Engineer: The target is cytochrome c oxidase assembly factor 6 homolog from Coemansia: MSEKTPIPSREERQQCHLARDAYLACLDKSGIDDPSKAGAACDGLRQKVFGTCPESWATYFLQLRAMQKKKERDMEQTAKRLGH

The starting nanobody, numbered sequentially like the target, is: QVQLVESGGGLVQAGDSLRLSCAASGRTSSTYIDGWFRQALGKEREFVAVIIDSFGLIYYTDSVKGRFTISRDNAKNTVYLQMNSLKPEDTAVYYCARIANPDIATIFDAEDYDYWGQGTQVTVSS

In silico complex, binder last:
């Protein structure tokens, strides 16, 4: 299934990248770690990502961000324990 | 530091199969992407295949779809390229490569990969 997906052109990848950055910045400014719990916040930017990027890429971006946010929380917890 | 070592290249006849292996060693980030590129004599290095195993994403360049299969054995830290129905136009040096901190938009361009193997020659005679 995935091997039949066309490779986006360089221009299409650049537009997808810009849409992704705008959406993730909105989530960051809104303090949202889990986009599934965002409600209506950043909805327009989310829809632009899914309209500009392959759906599998949009899913990948969000999963990678969730992993990075979890790492940041874990590192903060470890630093607090070592600081005491 | 990641080291990548390819093996499995050689001289074969059209229609034959080969399996290339790329063994990775050394420390790497928890997220990385492995891919295969090739370079024919007098040409630029071109994308062949890439696997993002944890997300189930696999891409091939059009000229190899249906003939080549990329796979990964995580226990061995090894990525494979099974090449079936080989053609003379598949003749090239094949390289494996890794992006240590990947962005999926960059997986198709050789200049965005951080680590490269030494390459293995595949020659397909008619």
């Amino acid at each position: 299934m995935s091997e039949k997906t066309p490779i986006p052109s360089r221009e299409e990848r650049q537009q997808c990248h810009l849409a992704r950055d705008a959406y993730l910045a909105c989530l960051d400014k809104s303090g949202i770690d889990d986009p599934s719990k965002a409600g209506a916040a950043c909805d327009g930017l989310r829809q632009k990502v899914f309209g500009t990027c392959p759906e599998s890429w949009a899913t990948y971006f969000l999963q990678l961000r969730a992993m990075q946010k979890k790492k940041e929380r874990d590192m903060e917890q470890t630093a607090k324990r070592l600081g005491h | 530091q990641v080291q990548l070592v390819e093996s499995g290249g050689g001289l074969v006849q059209a229609g034959d199969s080969l399996r290339l292996s790329c063994a990775a060693s050394g420390r790497t980030s928890s997220t990385y992407i492995d891919g295969w590129f090739r370079q024919a004599l007098g040409k630029e290095r071109e994308f062949v295949a890439v696997i993002i195993d944890s997300f189930g994403l696999i891409y091939y360049t059009d000229s190899v779809k249906g003939r080549f299969t990329i796979s990964r054995d995580n226990a061995k830290n090894t990525v494979y390229l099974q090449m079936n129905s080989l053609k003379p136009e598949d003749t090239a040096v094949y390289y494996c490569a890794r992006i240590a901190n990947p962005d999926i938009a960059t997986i198709f361009d050789a200049e965005d990969y951080d680590y490269w193997g030494q390459g293995t020659q595949v020659t397909v005679s008619s």

Analyst: Every structure and binding effect here is computed rather than measured.

Engineer: Does the S30D+F108N+D109E variant show enhanced predicted affinity over the start? The old residues lie in CDR1 and CDR3, with no contacts to assign because the start has no reliable pose.

Analyst: No, diminished. This candidate has no reliable pose either, so contacts cannot explain the decline. The start remains our template, the best design so far.

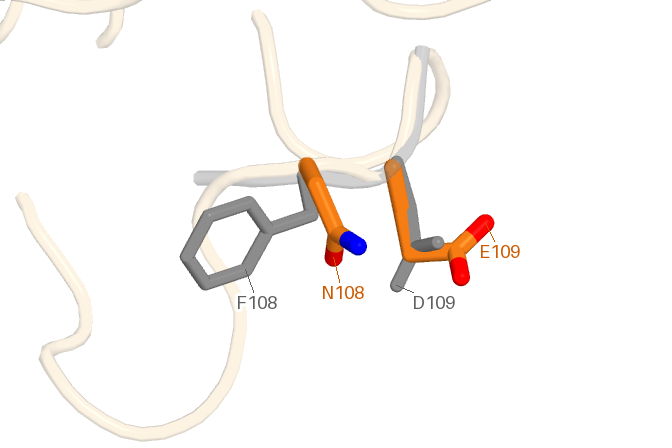
F108N and D109E, with the old binder laid onto the new pose, old side chains gray and new ones orange; target residues, blue elsewhere, are too distant to draw. These views use one predicted model apiece and draw its polar contacts as dashes; the text follows the consensus of the predictions, so the two can differ.

Engineer: Should I expect I33T+F55Y+Y59N, in CDR1 and CDR2 of that same unplaced template, to boost binding?

Analyst: No, expect a decline. The nanobody still finds no convincing position on the target, which leaves the cause open. The template stays.

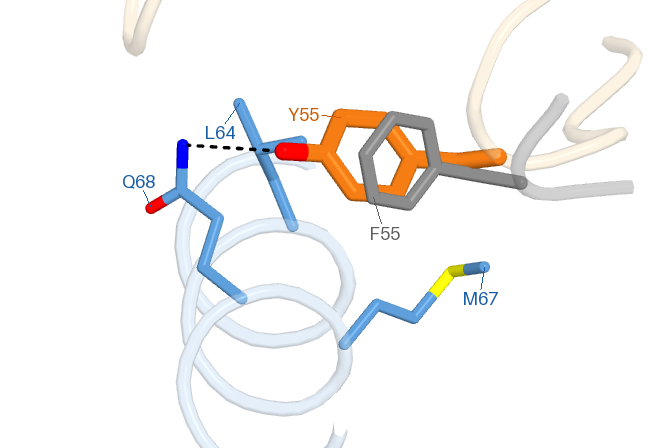
F55Y near target Leu64, Met67 and Gln68, with the old binder laid onto the new pose.

Engineer: CDR3 residues Ile104, Ala105 and Ile107 have no established partners either. Is predicted binding better after I104V+A105I+I107M, or not?

Analyst: Better, yes, and this becomes the template. A credible pose appears, with Val104 against target Trp57 and Tyr60. Ile105 nestles among target Arg13, Cys16, His17 and Trp57, and makes a backbone hydrogen bond to Arg13. Met107 only grazes that tryptophan. The larger hydrophobic side chain at 105 plausibly fills space between the target's helices, though the three substitutions share the credit.

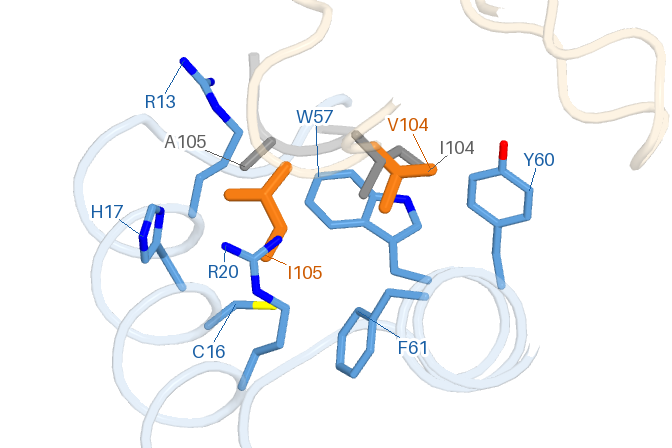
A105I and I104V among target Arg13, Cys16, His17, Trp57 and Tyr60.

Engineer: Val104 now rests on target Trp57 and Tyr60. Is modelled binding worse or better with the reversal V104I?

Analyst: Neither; about unchanged. Ile104 keeps both partners and reaches target Phe61, while binder Ile52 loses its contact with target Tyr60. Either branched hydrophobic residue seems to fit, and the template keeps valine.

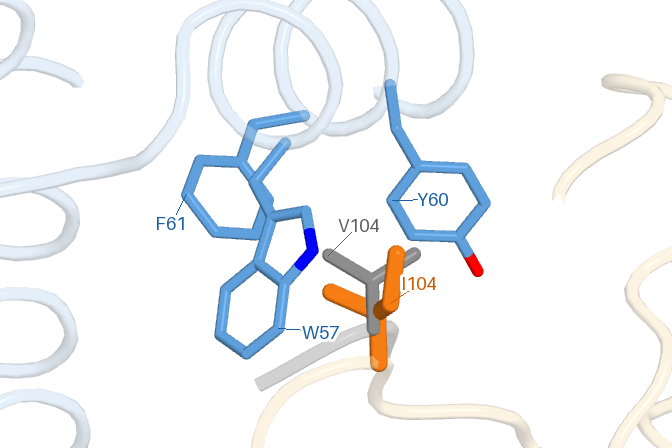
V104I beside target Trp57, Tyr60 and Phe61.

Engineer: In CDR1, Thr31 meets target Leu64 and Met67. In CDR2, Ile52 meets target Tyr60, and Leu57 brushes target Ser56 and Trp57. Does T31V+I52V+L57F show enhanced predicted affinity over the template?

Analyst: No, greatly diminished. The pose becomes uncertain, so there are no new contacts to interpret, and no single substitution can be blamed. We keep the template.

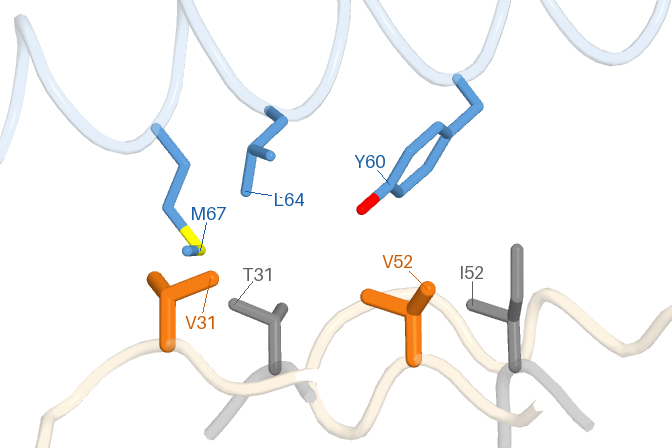
T31V and I52V with target Tyr60, Leu64 and Met67.

Engineer: Tyr59 in CDR2 lies against target Thr5, Ile7 and Trp57, and hydrogen-bonds to that tryptophan. Should I expect Y59N alone to boost binding?

Analyst: No, expect a steep decline, with no dependable pose left. Asparagine can form hydrogen bonds, but it probably lacks the reach and broad ring surface needed to span those target residues. Tyr59 stays.

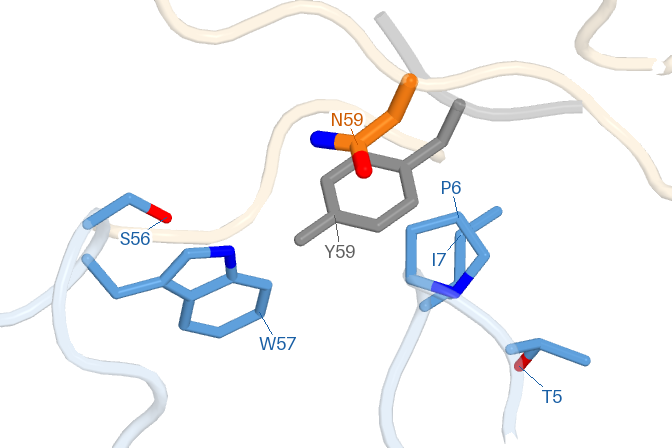
Y59N near target Thr5, Ile7 and Trp57.

Engineer: In CDR3, Pro102 skims target Tyr60 and Leu64, while Ile105 sits among target Arg13, Cys16, His17 and Trp57. Is computed binding better after P102L+I105K, or not?

Analyst: It's much worse, and neither is kept. The nanobody can no longer be placed reliably. Lysine may bring an unwelcome positive charge into a snug site beside target Arg13, and losing proline may loosen the loop. This candidate cannot separate those effects.

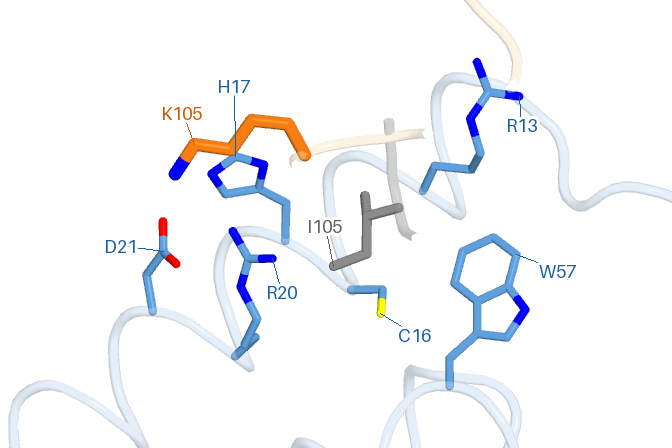
I105K laid onto the earlier design's pose, near target Arg13, Cys16, His17, Arg20 and Trp57.

Engineer: Also in CDR3, Ile99 has no lasting target contact, and Asp109 forms a salt bridge with target Arg13. Is predicted binding worse or better with I99K+D109E?

Analyst: Better, so both enter the template. Glu109 pairs with target Arg10 as well as Arg13, presumably because its extra methylene extends the charge's reach. Binder Pro102 gains a backbone hydrogen bond to target Tyr60, while Ile105 loses its own to target Arg13, and binder Phe55 leaves target Thr59. Lys99 makes no persistent contact, but an indirect contribution remains possible.

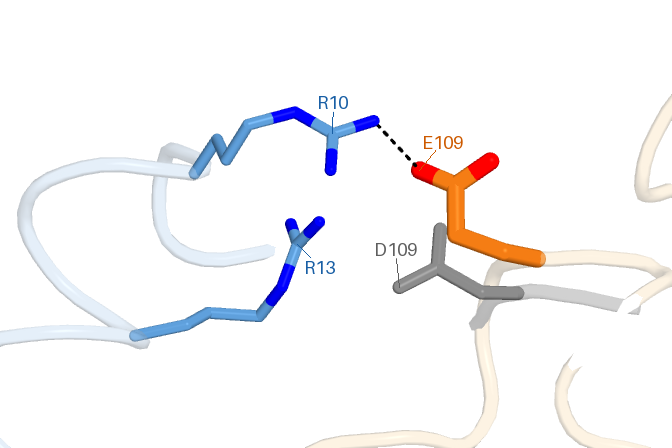
D109E with target Arg10 and Arg13.

Engineer: Binder Ser30 has no regular partner, and Ile52 touches target Tyr60. Does S30W+I52F show enhanced affinity in the predictions?

Analyst: No, comparable, so the template stands. Trp30 reaches target Leu64 and Met67, and Phe52 maintains the contact with target Tyr60. The added contact brings no evident benefit.

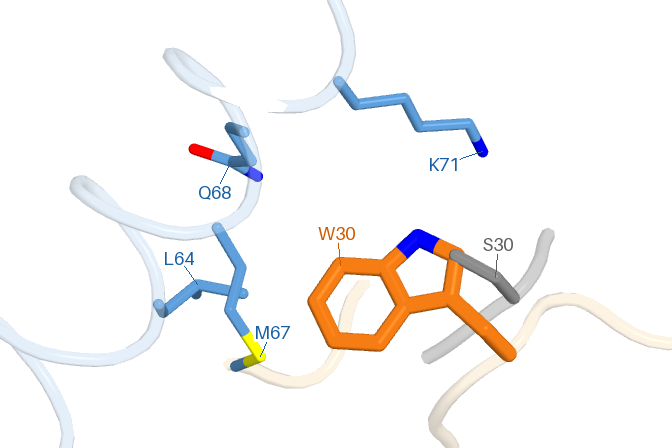
S30W near target Leu64, Met67, Gln68 and Lys71.

Engineer: Binder Leu57 lightly touches target Ser56, Trp57 and Tyr60. In CDR3, Met107 now leans on target Trp57, and Phe108 on target Ile7, Arg13 and Trp57. Should I expect L57F+M107V+F108E to boost binding?

Analyst: No, expect a large decline and no trustworthy pose. Replacing the Phe108 ring with a carboxylate could forfeit nonpolar packing, even with an arginine nearby, although the other substitutions may contribute. The template is unchanged.

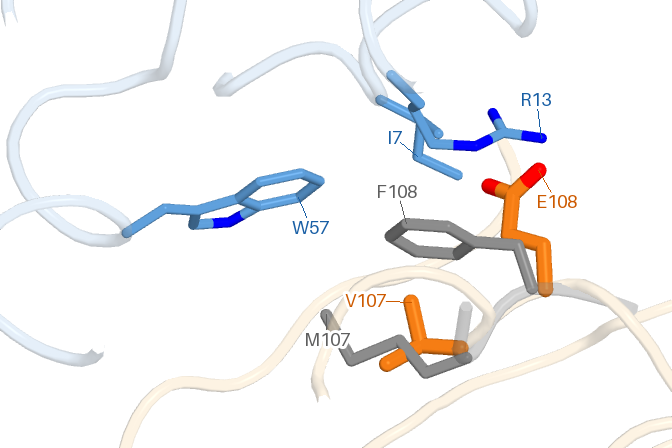
F108E and M107V laid onto the earlier design's pose, with target Ile7, Arg13 and Trp57.

Engineer: Binder Tyr59 still spans target Thr5, Ile7 and Trp57. Is modelled binding better after Y59S, or not?

Analyst: It's far worse, so tyrosine stays. Ser59 retains only a glancing contact with target Ile7. A hydroxyl on such a short side chain apparently replaces neither the ring's packing nor the hydrogen bond to target Trp57.

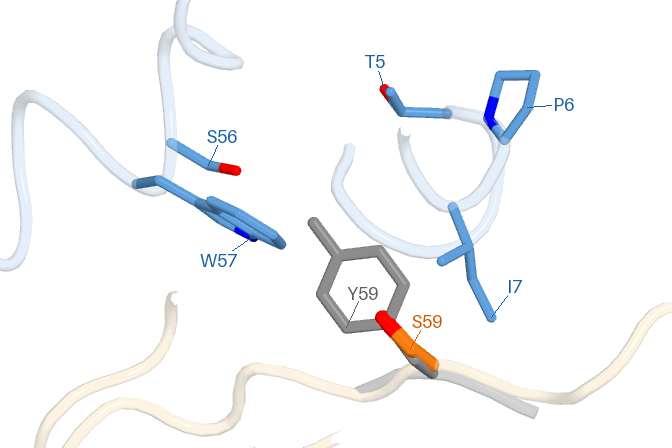
Y59S near target Thr5, Ile7 and Trp57.

Engineer: Is predicted binding worse or better with L57F by itself? That CDR2 leucine only brushes target Ser56, Trp57 and Tyr60.

Analyst: Better, and Phe57 joins the template. It settles against all three, although binder Ile52 loses its packing on target Tyr60. The broader ring probably covers this aromatic patch more fully. Both earlier candidates containing L57F fare badly, which shows how a combination can conceal a useful substitution.

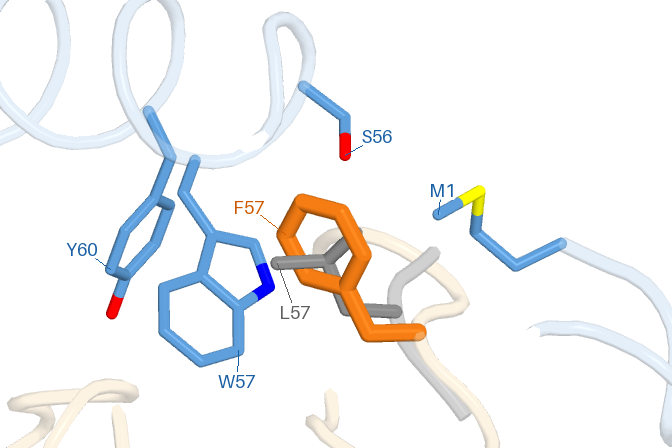
L57F beside target Ser56, Trp57 and Tyr60.

Engineer: Binder Tyr59 and Phe108 both contact target Ile7 and Trp57, along with target Thr5 and Arg13 respectively. Does Y59W+F108Y show enhanced computed affinity?

Analyst: No, sharply diminished, and the template holds. With no reliable pose, I can only infer that aromatic character is insufficient. Tryptophan may be too bulky at 59, or the added hydroxyl may fit poorly at 108.

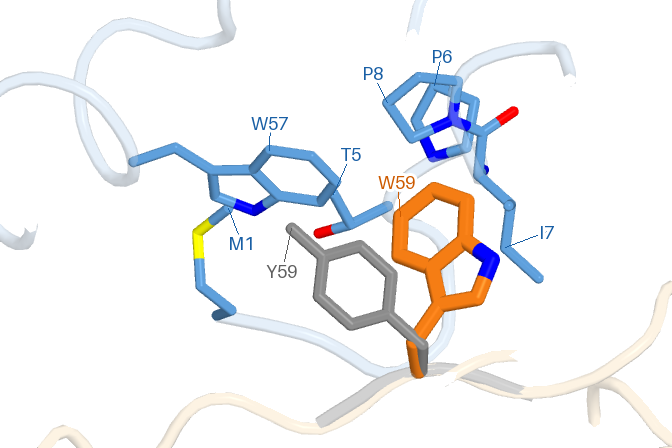
Y59W laid onto the earlier design's pose, near target Thr5, Ile7, Pro8 and Trp57.

Engineer: Ser29 in CDR1 makes no sustained target contact. Should I expect S29P to boost binding?

Analyst: No, expect essentially no change. Pro29 finds no steady partner either. The loop seems to tolerate its stiffer backbone, but serine stays in the template.

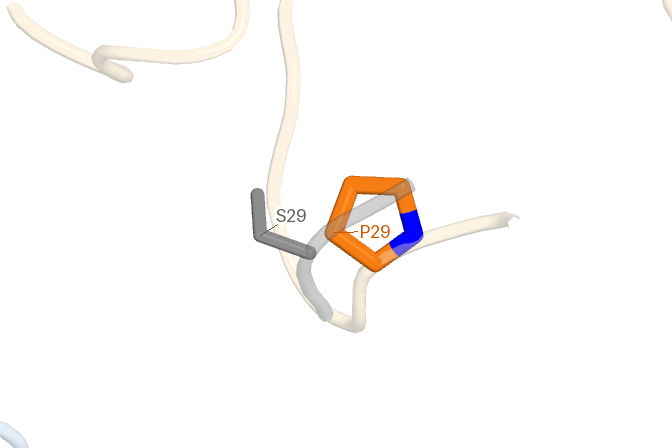
S29P, with no target residue near enough to draw.

Engineer: Binder Phe57 covers target Ser56, Trp57 and Tyr60, while Tyr59 meets target Thr5, Ile7 and Trp57. Is predicted binding better after F57D+Y59D, or not?

Analyst: It's much worse, and the pose becomes unreliable. Two short, charged side chains probably lose the rings' packing and are costly to strip of water against this largely nonpolar surface. Both rings stay.

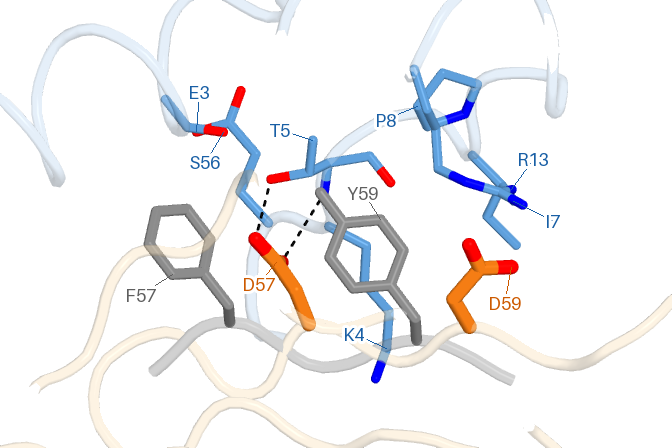
F57D and Y59D with target Lys4, Thr5, Ile7, Arg13 and Ser56.

Engineer: Asn101 in CDR3 has no consistent target partner. Is modelled binding worse or better with N101D?

Analyst: Neither; about the same. Asp101 also lacks a partner, suggesting that extra negative charge does little without a target cation to pair with. The template keeps asparagine.

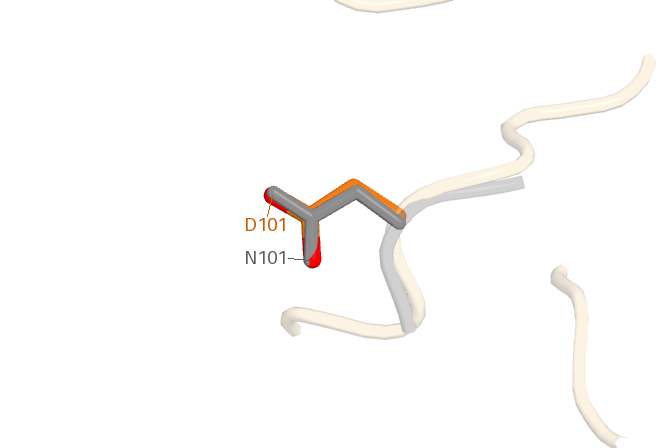
N101D, with no target residue close enough to show.

Engineer: Ile58 in CDR2 has no stable target contact, while Phe108 rests against target Ile7, Arg13 and Trp57. Does I58L+F108W show enhanced predicted affinity?

Analyst: No, greatly diminished, so neither is kept. Trp108 has the same partners, but the pose shifts. Binder Tyr59 loses target Ile7, and Val104 loses a contact it has with target Phe61 in the template. The larger ring may displace its neighbours, though I58L could also disturb CDR2.

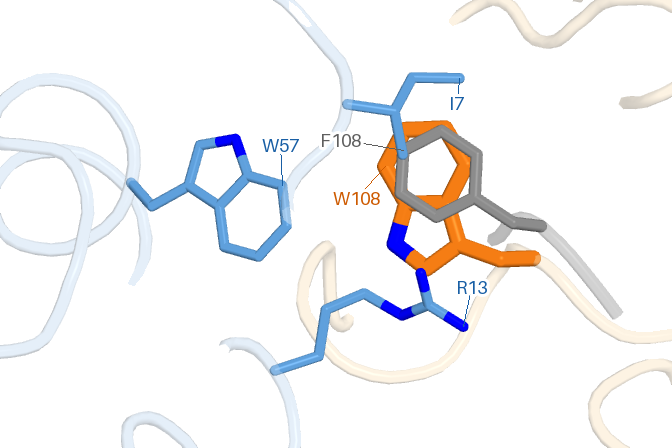
F108W against target Ile7, Arg13 and Trp57.

Engineer: Binder Thr31 now just grazes target Tyr60 and Met67, Ile52 skims the same tyrosine, and Ala100 in CDR3 has no steady partner. Should I expect T31I+I52L+A100L to boost binding?

Analyst: Yes, a boost is predicted, and all three enter the template. Ile31 rests on target Met67 and Leu52 on target Tyr60. Leu100 has no lasting contact, and Val104 loses target Phe61. Closer hydrophobic packing along that target helix is a plausible reason, but no substitution is isolated.

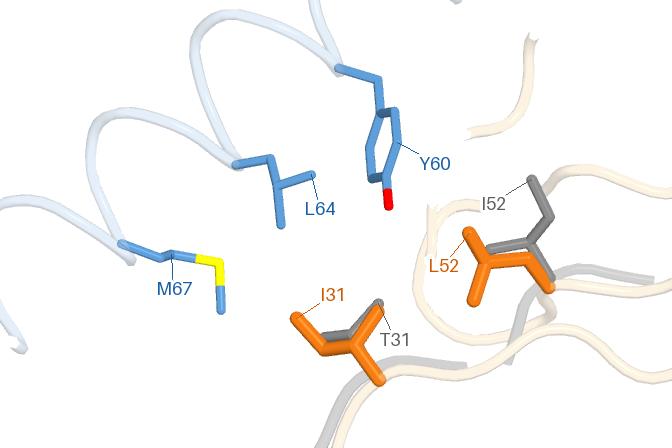
T31I and I52L beside target Tyr60, Leu64 and Met67.

Engineer: Asp53 in CDR2 doesn't engage the target consistently. Is computed binding worse or better with D53E?

Analyst: Neither; effectively unchanged. The longer acid still finds no regular partner, so aspartate stays.

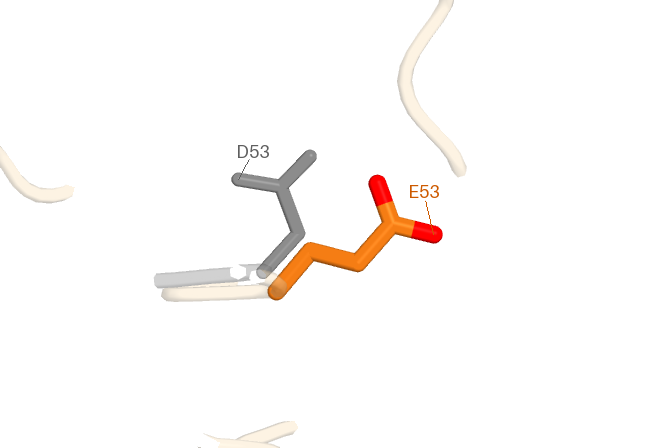
D53E, with no target residue within drawing distance.

Engineer: Which design comes out best overall?

Analyst: The template carrying T31I+I52L+L57F+I99K+A100L+I104V+A105I+I107M+D109E has a confidently modelled interface and is predicted to bind far better than the start. Its sequence is: QVQLVESGGGLVQAGDSLRLSCAASGRTSSIYIDGWFRQALGKEREFVAVILDSFGFIYYTDSVKGRFTISRDNAKNTVYLQMNSLKPEDTAVYYCARKLNPDVITMFEAEDYDYWGQGTQVTVSS

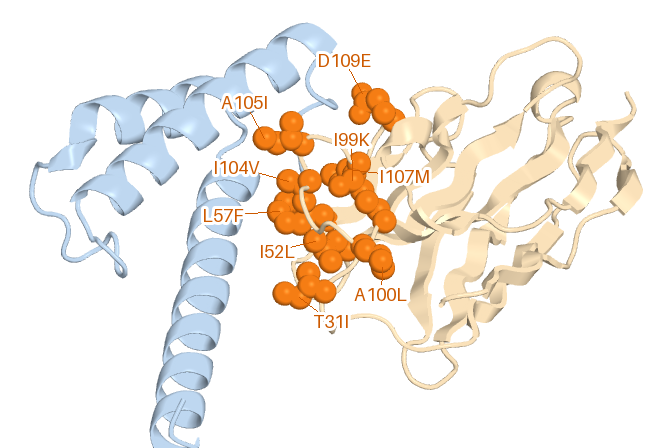
The whole final complex, with the target pale blue, the binder pale orange and side chains that differ from the start as orange spheres.

Engineer: What does this target want from a binder?

Analyst: The predictions favor hydrophobic coverage of target Trp57 and Tyr60, with acids facing the nearby arginines. In CDR2, that means phenylalanine at 57 and tyrosine at 59, the choices best supported by single substitutions. In CDR3, they favor valine or isoleucine at 104, isoleucine at 105 between the target's helices, and phenylalanine at 108 against target Ile7, Arg13 and Trp57. Binder Glu109 pairs with target Arg10 and Arg13, and the unvaried Asp103 with target Arg20.

Around that core, binder Leu52 and Phe55 meet target Tyr60, to which Pro102 makes a backbone hydrogen bond. Binder Ile31 covers target Met67, and framework Phe47 touches target Ile7.

The predictions argue most directly against small polar residues at binder position 59. With less certainty, because the substitutions come in groups, they also disfavor charge at 57, 105 or 108 and larger aromatics at 59 or 108. Single substitutions at 29, 53 and 101, which lack steady target contacts, offer no predicted gain.